Fitting a nanobody to the helices of FlgN

How does a binder hold on to a surface that is part charged, part polar and part greasy? This site on the flagellar protein FlgN from Bdellovibrionales is such a surface: glutamates and amides share its helices with aromatic rings and a methionine. The structures and outcomes that follow all come from computer prediction, and none is an experimental measurement.

The target: MTRIVQLLQQKNHYLEKFFSLNESELLGFKQGRFDSLEYFYQTREKILEQLRYIDGQLAKTQEDLPIEERPHRDIREEVMNHLAMKDQYVREILNQDLQILACIEEAKSAIIRELQEVRRSKRAVSGYKSKPMNHRLNEEA

The starting nanobody: QVQLVESGGGLVQVGGSLRLSCVVSGSIFRINNVGWYRQAPGKRREMVADITNTGKTNYAGSVKGRFTISRDNAKKTSYLQMNNVKPEDTGVYYCRLYPSTDYWGQGTQVTVSS

Predicted structure:
């Protein structure tokens, strides 16, 4: 029982790291700054690996629960509090992920629009430069 | 980085009132409990009051009935209302954010004069 509480506390610690990383980086993403995007995803992946490991340990511990000599209401309440906190972190992180995806899609769309504008400008200039020469070369004798 | 900043400390006369504030710089405030602790010179830091993220409060016996802890999630702020202060309430007051983390503020001095 004490081991389960420790694991849940560790899980909430890594969920906090995930949430705080998202919150910090999202400020930059909303300003259109993506220079640390690779570092951001690499760090999230490391946190996710820890969360997966902890979930595995929780599953094992729950299957092998020993008879506790001193099980009481305080321990059960502590477990429930950590579980409620975990649920809240998961909900907040899902909301953050939606915002992060929206920022990335907006930046991608802006880049596409800029490229199309460059292509239109290049076509206009190219048309101007090439017309007189091609027309004269088709003339015969 | 999450930071906790206490304010509102100062000099207060015995029997008077003082309101301390703890502002948290991150949204993890809503998810975590807030505790207030105090430390007098040469003594150990002791719990004064805490408030869970759902609003349940707990008080040390020495302050029960005189101090009130509260939180405002929109402002990411916890308050400690100190009424009918006594000389033994003198010390540095710290806020703490837990249990998914264990962050502490730098503290605010409260001095109760007779």
């Amino acid at each position: 029982m004490t081991r389960i509480v420790q694991l849940l506390q560790q899980k909430n610690h890594y969920l906090e790291k995930f949430f705080s990383l998202n919150e910090s980086e999202l400020l930059g993403f909303k300003q259109g700054r993506f220079d640390s995007l690779e570092y951001f995803y690499q760090t999230r992946e490391k946190i996710l690996e820890q969360l997966r490991y902890i979930d595995g340990q929780l599953a094992k511990t729950q299957e092998d629960l020993p008879i506790e000599e001193r099980p009481h209401r305080d321990i059960r309440e502590e477990v429930m509090n950590h579980l409620a906190m975990k649920d809240q972190y998961v909900r907040e992180i899902l909301n953050q992920d939606l915002q992060i995806l929206a920022c990335i899609e907006e930046a991608k769309s802006a880049i596409i629009r800029e490229l199309q504008e460059v292509r239109r400008s290049k076509r206009a200039v190219s048309g101007y430069k090439s017309k007189p020469m091609n027309h004269r070369l088709n003339e015969e004798a | 980085q999450v930071q906790l900043v206490e304010s509102g400390g100062g000099l207060v006369q015995v029997g008077g009132s003082l309101r301390l504030s703890c502002v948290v710089s991150g949204s993890i405030f809503r998810i975590n409990n807030v505790g207030w602790y105090r430390q007098a010179p040469g003594k150990r830091r002791e719990m004064v009051a805490d408030i869970t993220n759902t609003g349940k409060t707990n008080y040390a016996g020495s302050v029960k009935g005189r101090f009130t802890i509260s939180r405002d999630n929109a402002k990411k702020t916890s308050y400690l209302q100190m009424n009918n202060v006594k000389p033994e309430d003198t010390g540095v007051y710290y806020c703490r954010l837990y249990p998914s983390t264990d962050y502490w503020g730098q503290g605010t001095q409260v001095t109760v004069s007779s």

Numbering is sequential along each chain, with no antibody scheme applied. In the starting model, the binder's CDR1 loop reaches target Glu16, Phe19, Glu23, Gln88, Tyr89 and Glu92, while CDR3 meets Asn12, Glu16, Met85 and Tyr89. Each mutant is made from, and compared with, the working design, meaning the best so far.

1. Does I28F make the binder stick better? Prediction: no, far worse. Binder Ile28, in CDR1, packs against target Glu16 and Phe19. With phenylalanine, the model cannot place the binder reliably. Perhaps the rigid ring does not fit where the smaller aliphatic chain does.

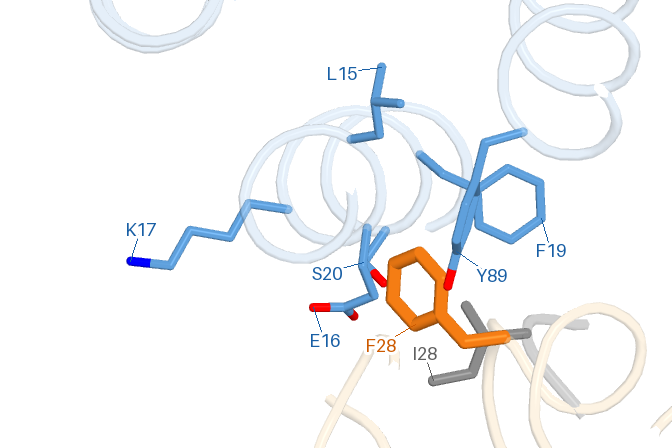
I28F laid onto the earlier pose near target Glu16 and Phe19, with the old side chain gray, the new one orange and target residues blue. Each close-up shows one of several predicted models, with close polar atoms joined by dashes; only those that persist from model to model count as bonds in the text.

2. How does the Y103N mutant compare with the working design? Prediction: it binds far more weakly. Binder Tyr103, in CDR3, only grazes target Glu16, yet asparagine leaves no trustworthy pose. So light a contact does not explain the loss; the ring may support the loop itself.

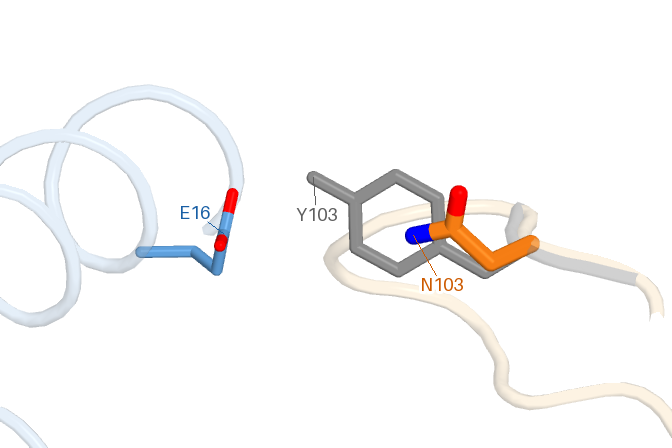
Y103N laid onto the earlier pose beside target Glu16.

3. Is N53H likely to gain or lose affinity? Prediction: likely to lose a great deal. Binder Asn53, in CDR2, just brushes target Gln88, and histidine leaves the binder's placement uncertain. The contacts offer no clear reason.

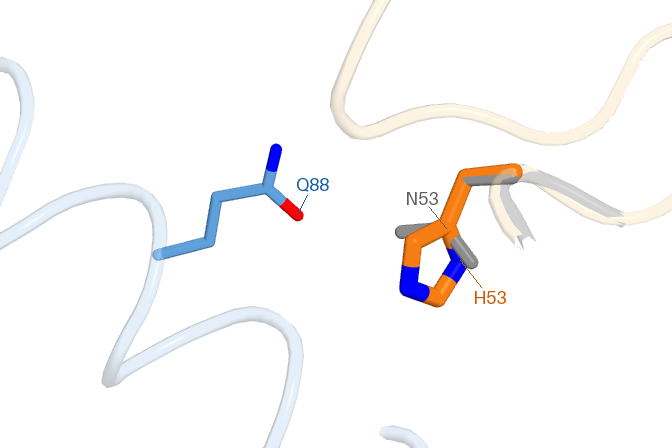
N53H laid onto the earlier pose beside target Gln88.

4. Does S100H strengthen or weaken the complex? Prediction: it weakens it greatly. Binder Ser100, in CDR3, lies against target Asn12 and Tyr89 and hydrogen-bonds to the latter. No dependable pose emerges with histidine, whose ring is plausibly too large for a space that suits a small hydroxyl.

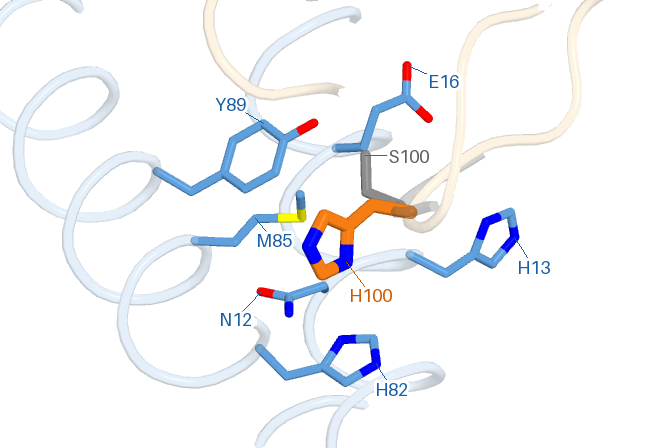
S100H laid onto the earlier pose among target Asn12, His13, Glu16 and Tyr89.

5. Should we worry about G26R? Prediction: no, it should enhance binding. Binder Gly26, in CDR1, hardly reaches target Glu23, whereas arginine forms a salt bridge with it. That charge pairing seems to outweigh neighbouring Ser27's loss of its packing on Phe19 and its backbone hydrogen bond to Glu23. G26R enters the working design.

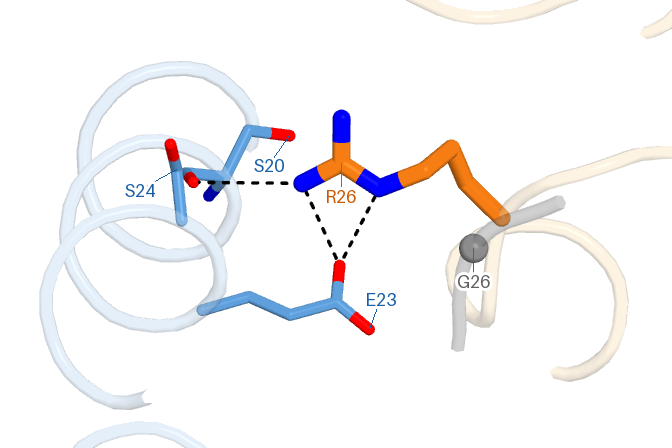
G26R near target Ser20, Glu23 and Ser24.

6. Would S100G improve binding? Prediction: no, binding stays roughly where it was. Binder Ser100 gives up its contacts with target Asn12, His13 and Tyr89, and glycine makes a backbone hydrogen bond to Gln9. Elsewhere, the Arg26 salt bridge and binder Asn32's bond to Tyr89 disappear, while Asn32 gains packing on target Met85 and Pro99 on Asn81. These trades may cancel out. Serine stays.

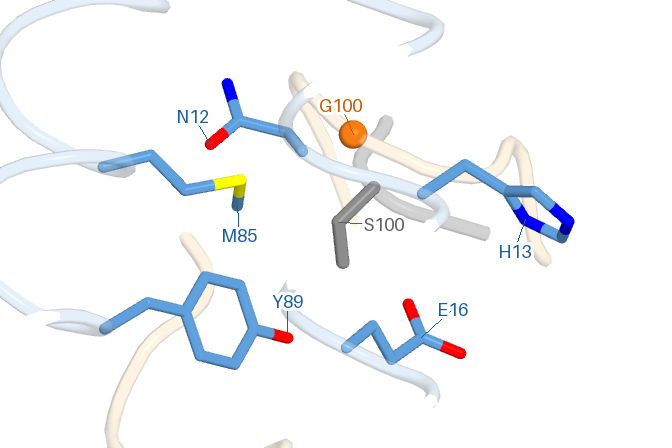
S100G near target Asn12, His13 and Tyr89.

7. How does I31M/T52K bind by comparison? Prediction: more tightly. In CDR1, binder Met31 packs on target Phe19, Gln88 and Tyr89, just as isoleucine does. In CDR2, neither threonine nor lysine at 52 touches the target consistently, and Ser100 loses its packing on Tyr89. Flexible methionine may fit the aromatic rings well, but the contacts do not explain the gain, and neither substitution can take the credit alone. Both are carried forward.

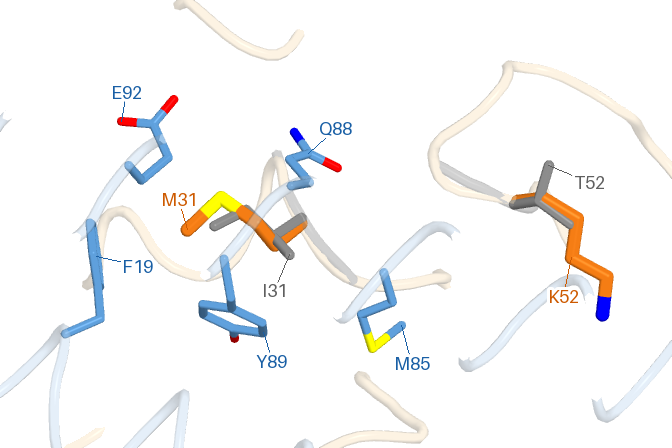
I31M/T52K with target Phe19, Gln88 and Tyr89.

8. Which way does P99V move affinity? Prediction: down. In CDR3, valine keeps binder Pro99's packing on target His82 and Met85 but loses its backbone hydrogen bond to Gln9. Next door, Ser100 exchanges a backbone bond to His13 for packing and leaves Glu16, while Thr101 stops packing on His13. The branched side chain may distort the loop.

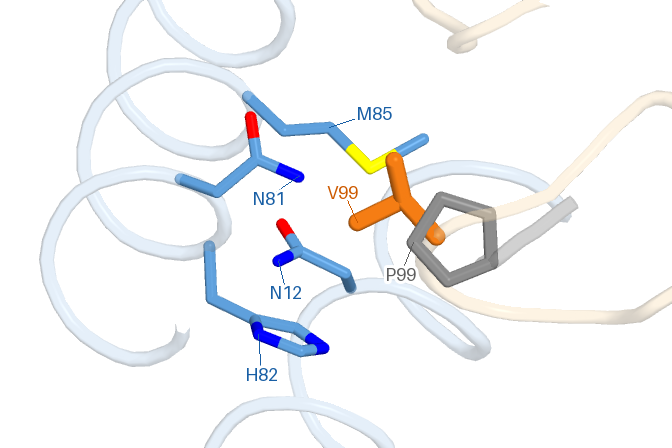
P99V near target His82 and Met85.

9. Does R30K/M31Y strengthen the complex? Prediction: no, it weakens it. In CDR1, binder Arg30's salt bridge to target Glu92 gives way to a faint lysine contact with Gln88. Tyr31 keeps methionine's partners and adds Glu92, but CDR3 loses hydrogen bonds to Gln9 and His13 while gaining some packing. The larger ring may shift the binder, though the two substitutions cannot be separated.

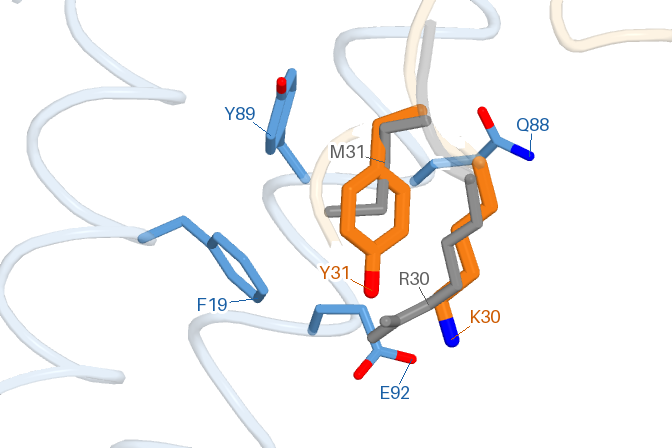
R30K/M31Y with target Phe19, Gln88, Tyr89 and Glu92.

10. What does N32M do to binding? Prediction: it enhances it. Binder Asn32, in CDR1, hydrogen-bonds to target Tyr89; methionine only skims Glu16, Met85 and Tyr89. However, binder Asn33 gains a hydrogen bond to Asn81, and Ser100 and Thr101 each gain one to Glu16. The benefit may come from how the neighbours settle. N32M joins the working design.

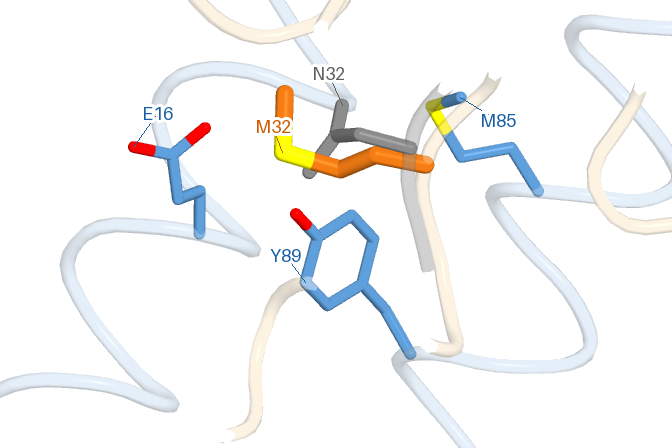
N32M near target Glu16, Met85 and Tyr89.

11. Does R30K/T101L help the binder hold on? Prediction: no, binding becomes much worse. Binder Lys30 preserves the salt bridge to target Glu92 and packs against it. In CDR3, Thr101 hydrogen-bonds to His13 and Glu16, but leucine makes no lasting contact, and Ser100 loses its hold on Gln9, Asn12 and His13. Losing threonine's hydroxyl is the likelier cause, though it is not tested alone.

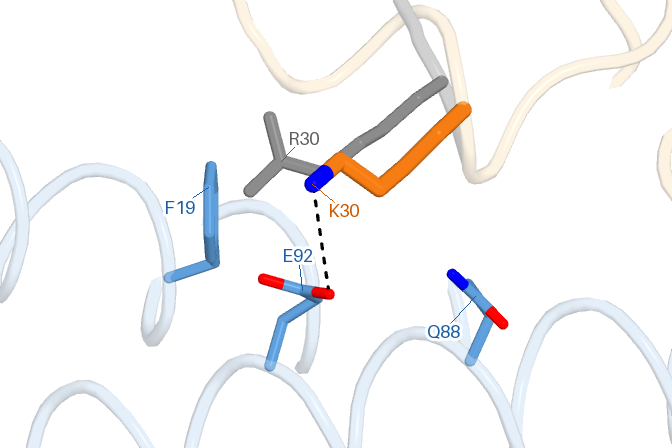
R30K, one of the two substitutions, near target Phe19, Gln88 and Glu92.

12. How does S100G compare in the present working design? Prediction: it binds more weakly. Binder Ser100 now hydrogen-bonds to target Gln9, His13, Glu16 and Tyr89, whereas glycine merely grazes the first three. Pro99 and Thr101 also lose hydrogen bonds, and new packing elsewhere apparently cannot compensate. A substitution tolerated earlier can become costly, probably because more now depends on the serine.

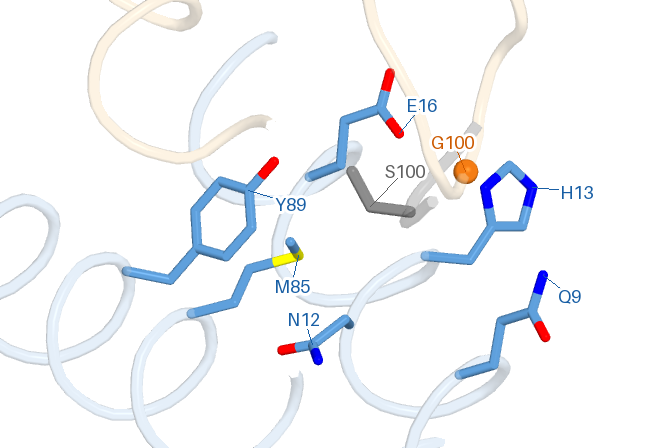
S100G among target Gln9, His13, Glu16 and Tyr89.

13. Is R30S likely to raise or lower affinity? Prediction: neither; affinity probably holds. Binder Arg30's salt bridge to target Glu92 vanishes, and serine scarcely touches Gln88. The bridge seems dispensable, perhaps because water competes for both charges. The working design keeps arginine.

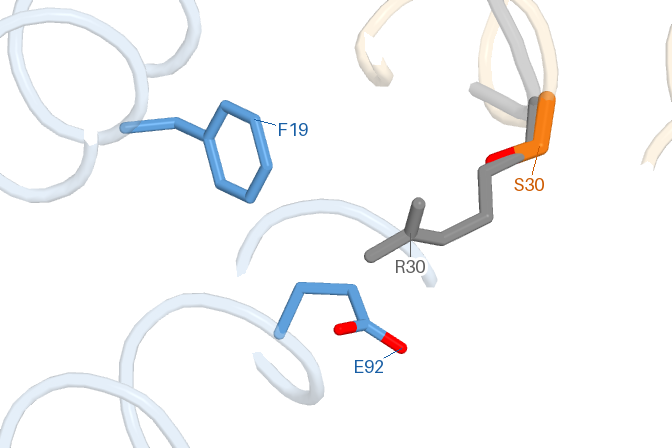
R30S near target Phe19 and Glu92.

14. Does N33T tighten or loosen the complex? Prediction: it does neither. Binder Asn33, in CDR1, hydrogen-bonds to target Asn81, while the shorter threonine only brushes Met85. That bond appears to add little by itself. Asparagine stays.

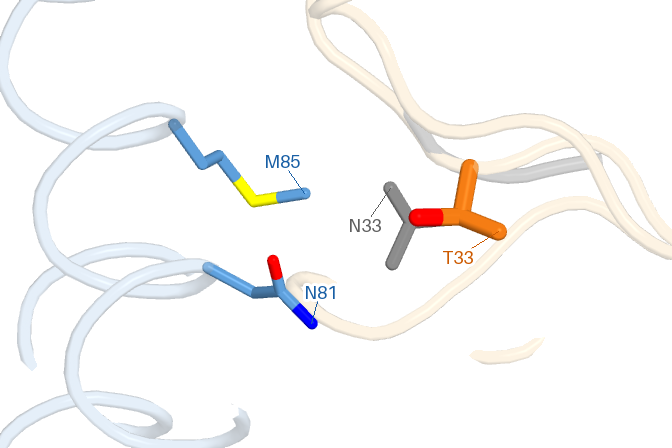
N33T near target Asn81 and Met85.

15. Is P99G a help or a hazard? Prediction: it should help binding. Binder Pro99's backbone bond to target Gln9 and its packing on His82 and Met85 all fade to light touches, so the contacts do not account for the gain. Since valine fares worse here, the loop may benefit from glycine's small size and backbone freedom. P99G is carried forward.

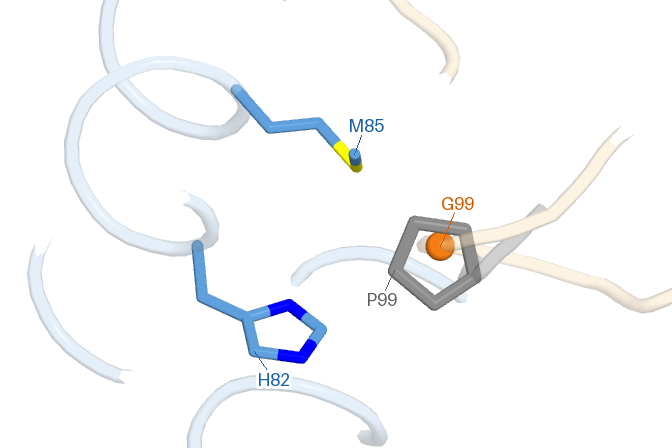
P99G near target His82 and Met85.

16. Would N33I/S100V make the binder stick better? Prediction: no, far worse. Binder Ile33 loses the bond to target Asn81 and finds no stable partner. Val100 packs on Asn12, His13 and Met85 but lacks serine's hydrogen bonds to His13, Glu16 and Tyr89. Binder Asn53 and Thr101 also lose bonds, although Arg26 and Ser27 gain some. The missing hydroxyl is a plausible cause, but isoleucine may share the blame.

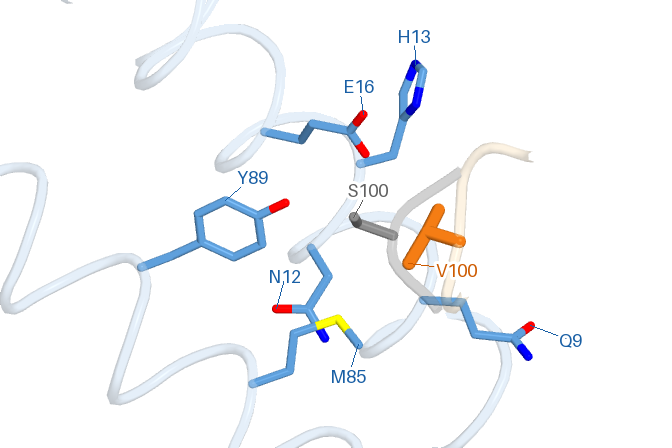
S100V, one of the two substitutions, among target Asn12, His13, Glu16, Met85 and Tyr89.

17. How does I28L/N53M bind beside the working design? Prediction: about equally well. Binder Leu28 keeps isoleucine's packing on target Glu16 and Phe19. Met53 trades a hydrogen bond to Asn81 for packing on Ala84, Met85 and Gln88, while binder Arg26 gains a bond to Ser20 and Lys52 rests on Asn81. Both positions may accept flexible chains more readily than rings. Neither substitution is kept.

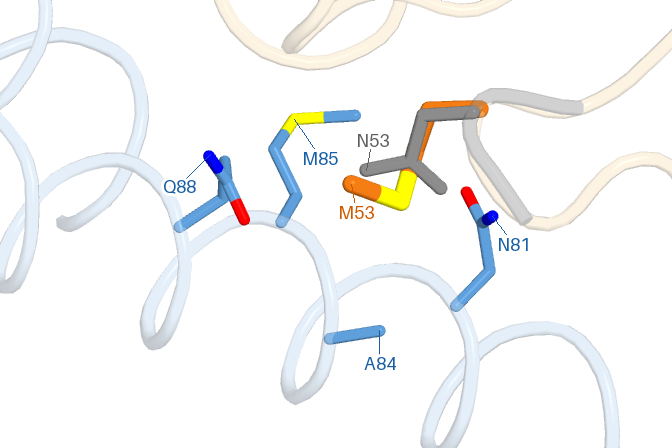
N53M, one of the two substitutions, near target Asn81, Ala84, Met85 and Gln88.

The best design overall is mutant 15, carrying G26R/I31M/N32M/T52K/P99G. It is predicted to bind far better than the starting nanobody, with a confidently modelled interface.

Its sequence: QVQLVESGGGLVQVGGSLRLSCVVSRSIFRMMNVGWYRQAPGKRREMVADIKNTGKTNYAGSVKGRFTISRDNAKKTSYLQMNNVKPEDTGVYYCRLYGSTDYWGQGTQVTVSS

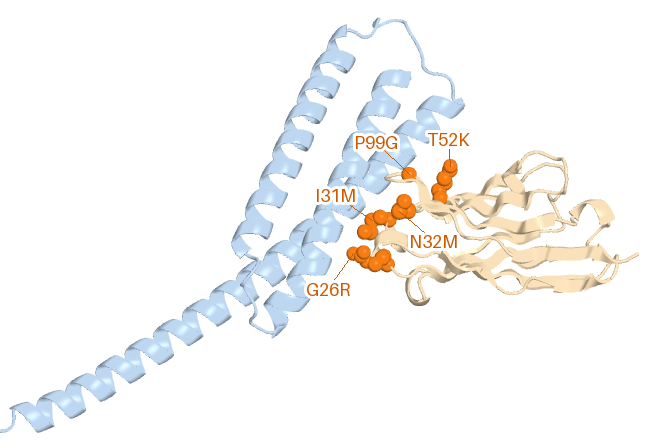
The whole final complex, with the target pale blue, the binder pale orange and the side chains that differ from the start as orange spheres.

So what does this target want? In CDR1, the predictions favor arginine at binder position 26, facing target Glu23, and an aliphatic side chain at 28, against Glu16 and Phe19. They favor methionine at 32, and also at 31, against Phe19, Gln88 and Tyr89, though that gain comes together with Lys52. In CDR3, they favor glycine at 99, followed by the small hydroxyls of Ser100 and Thr101, which hydrogen-bond to target His13, Glu16 and Tyr89, with Tyr103 kept beside Glu16. The salt bridge from binder position 30 and the hydrogen bond from 33 each look optional. The predictions argue against phenylalanine at 28, histidine at 53 or 100, valine at 99 and asparagine at 103. They also discourage glycine at 100 once its hydrogen-bond network has formed and, on the evidence of paired substitutions only, tyrosine at 31 or greasy side chains at 100 and 101.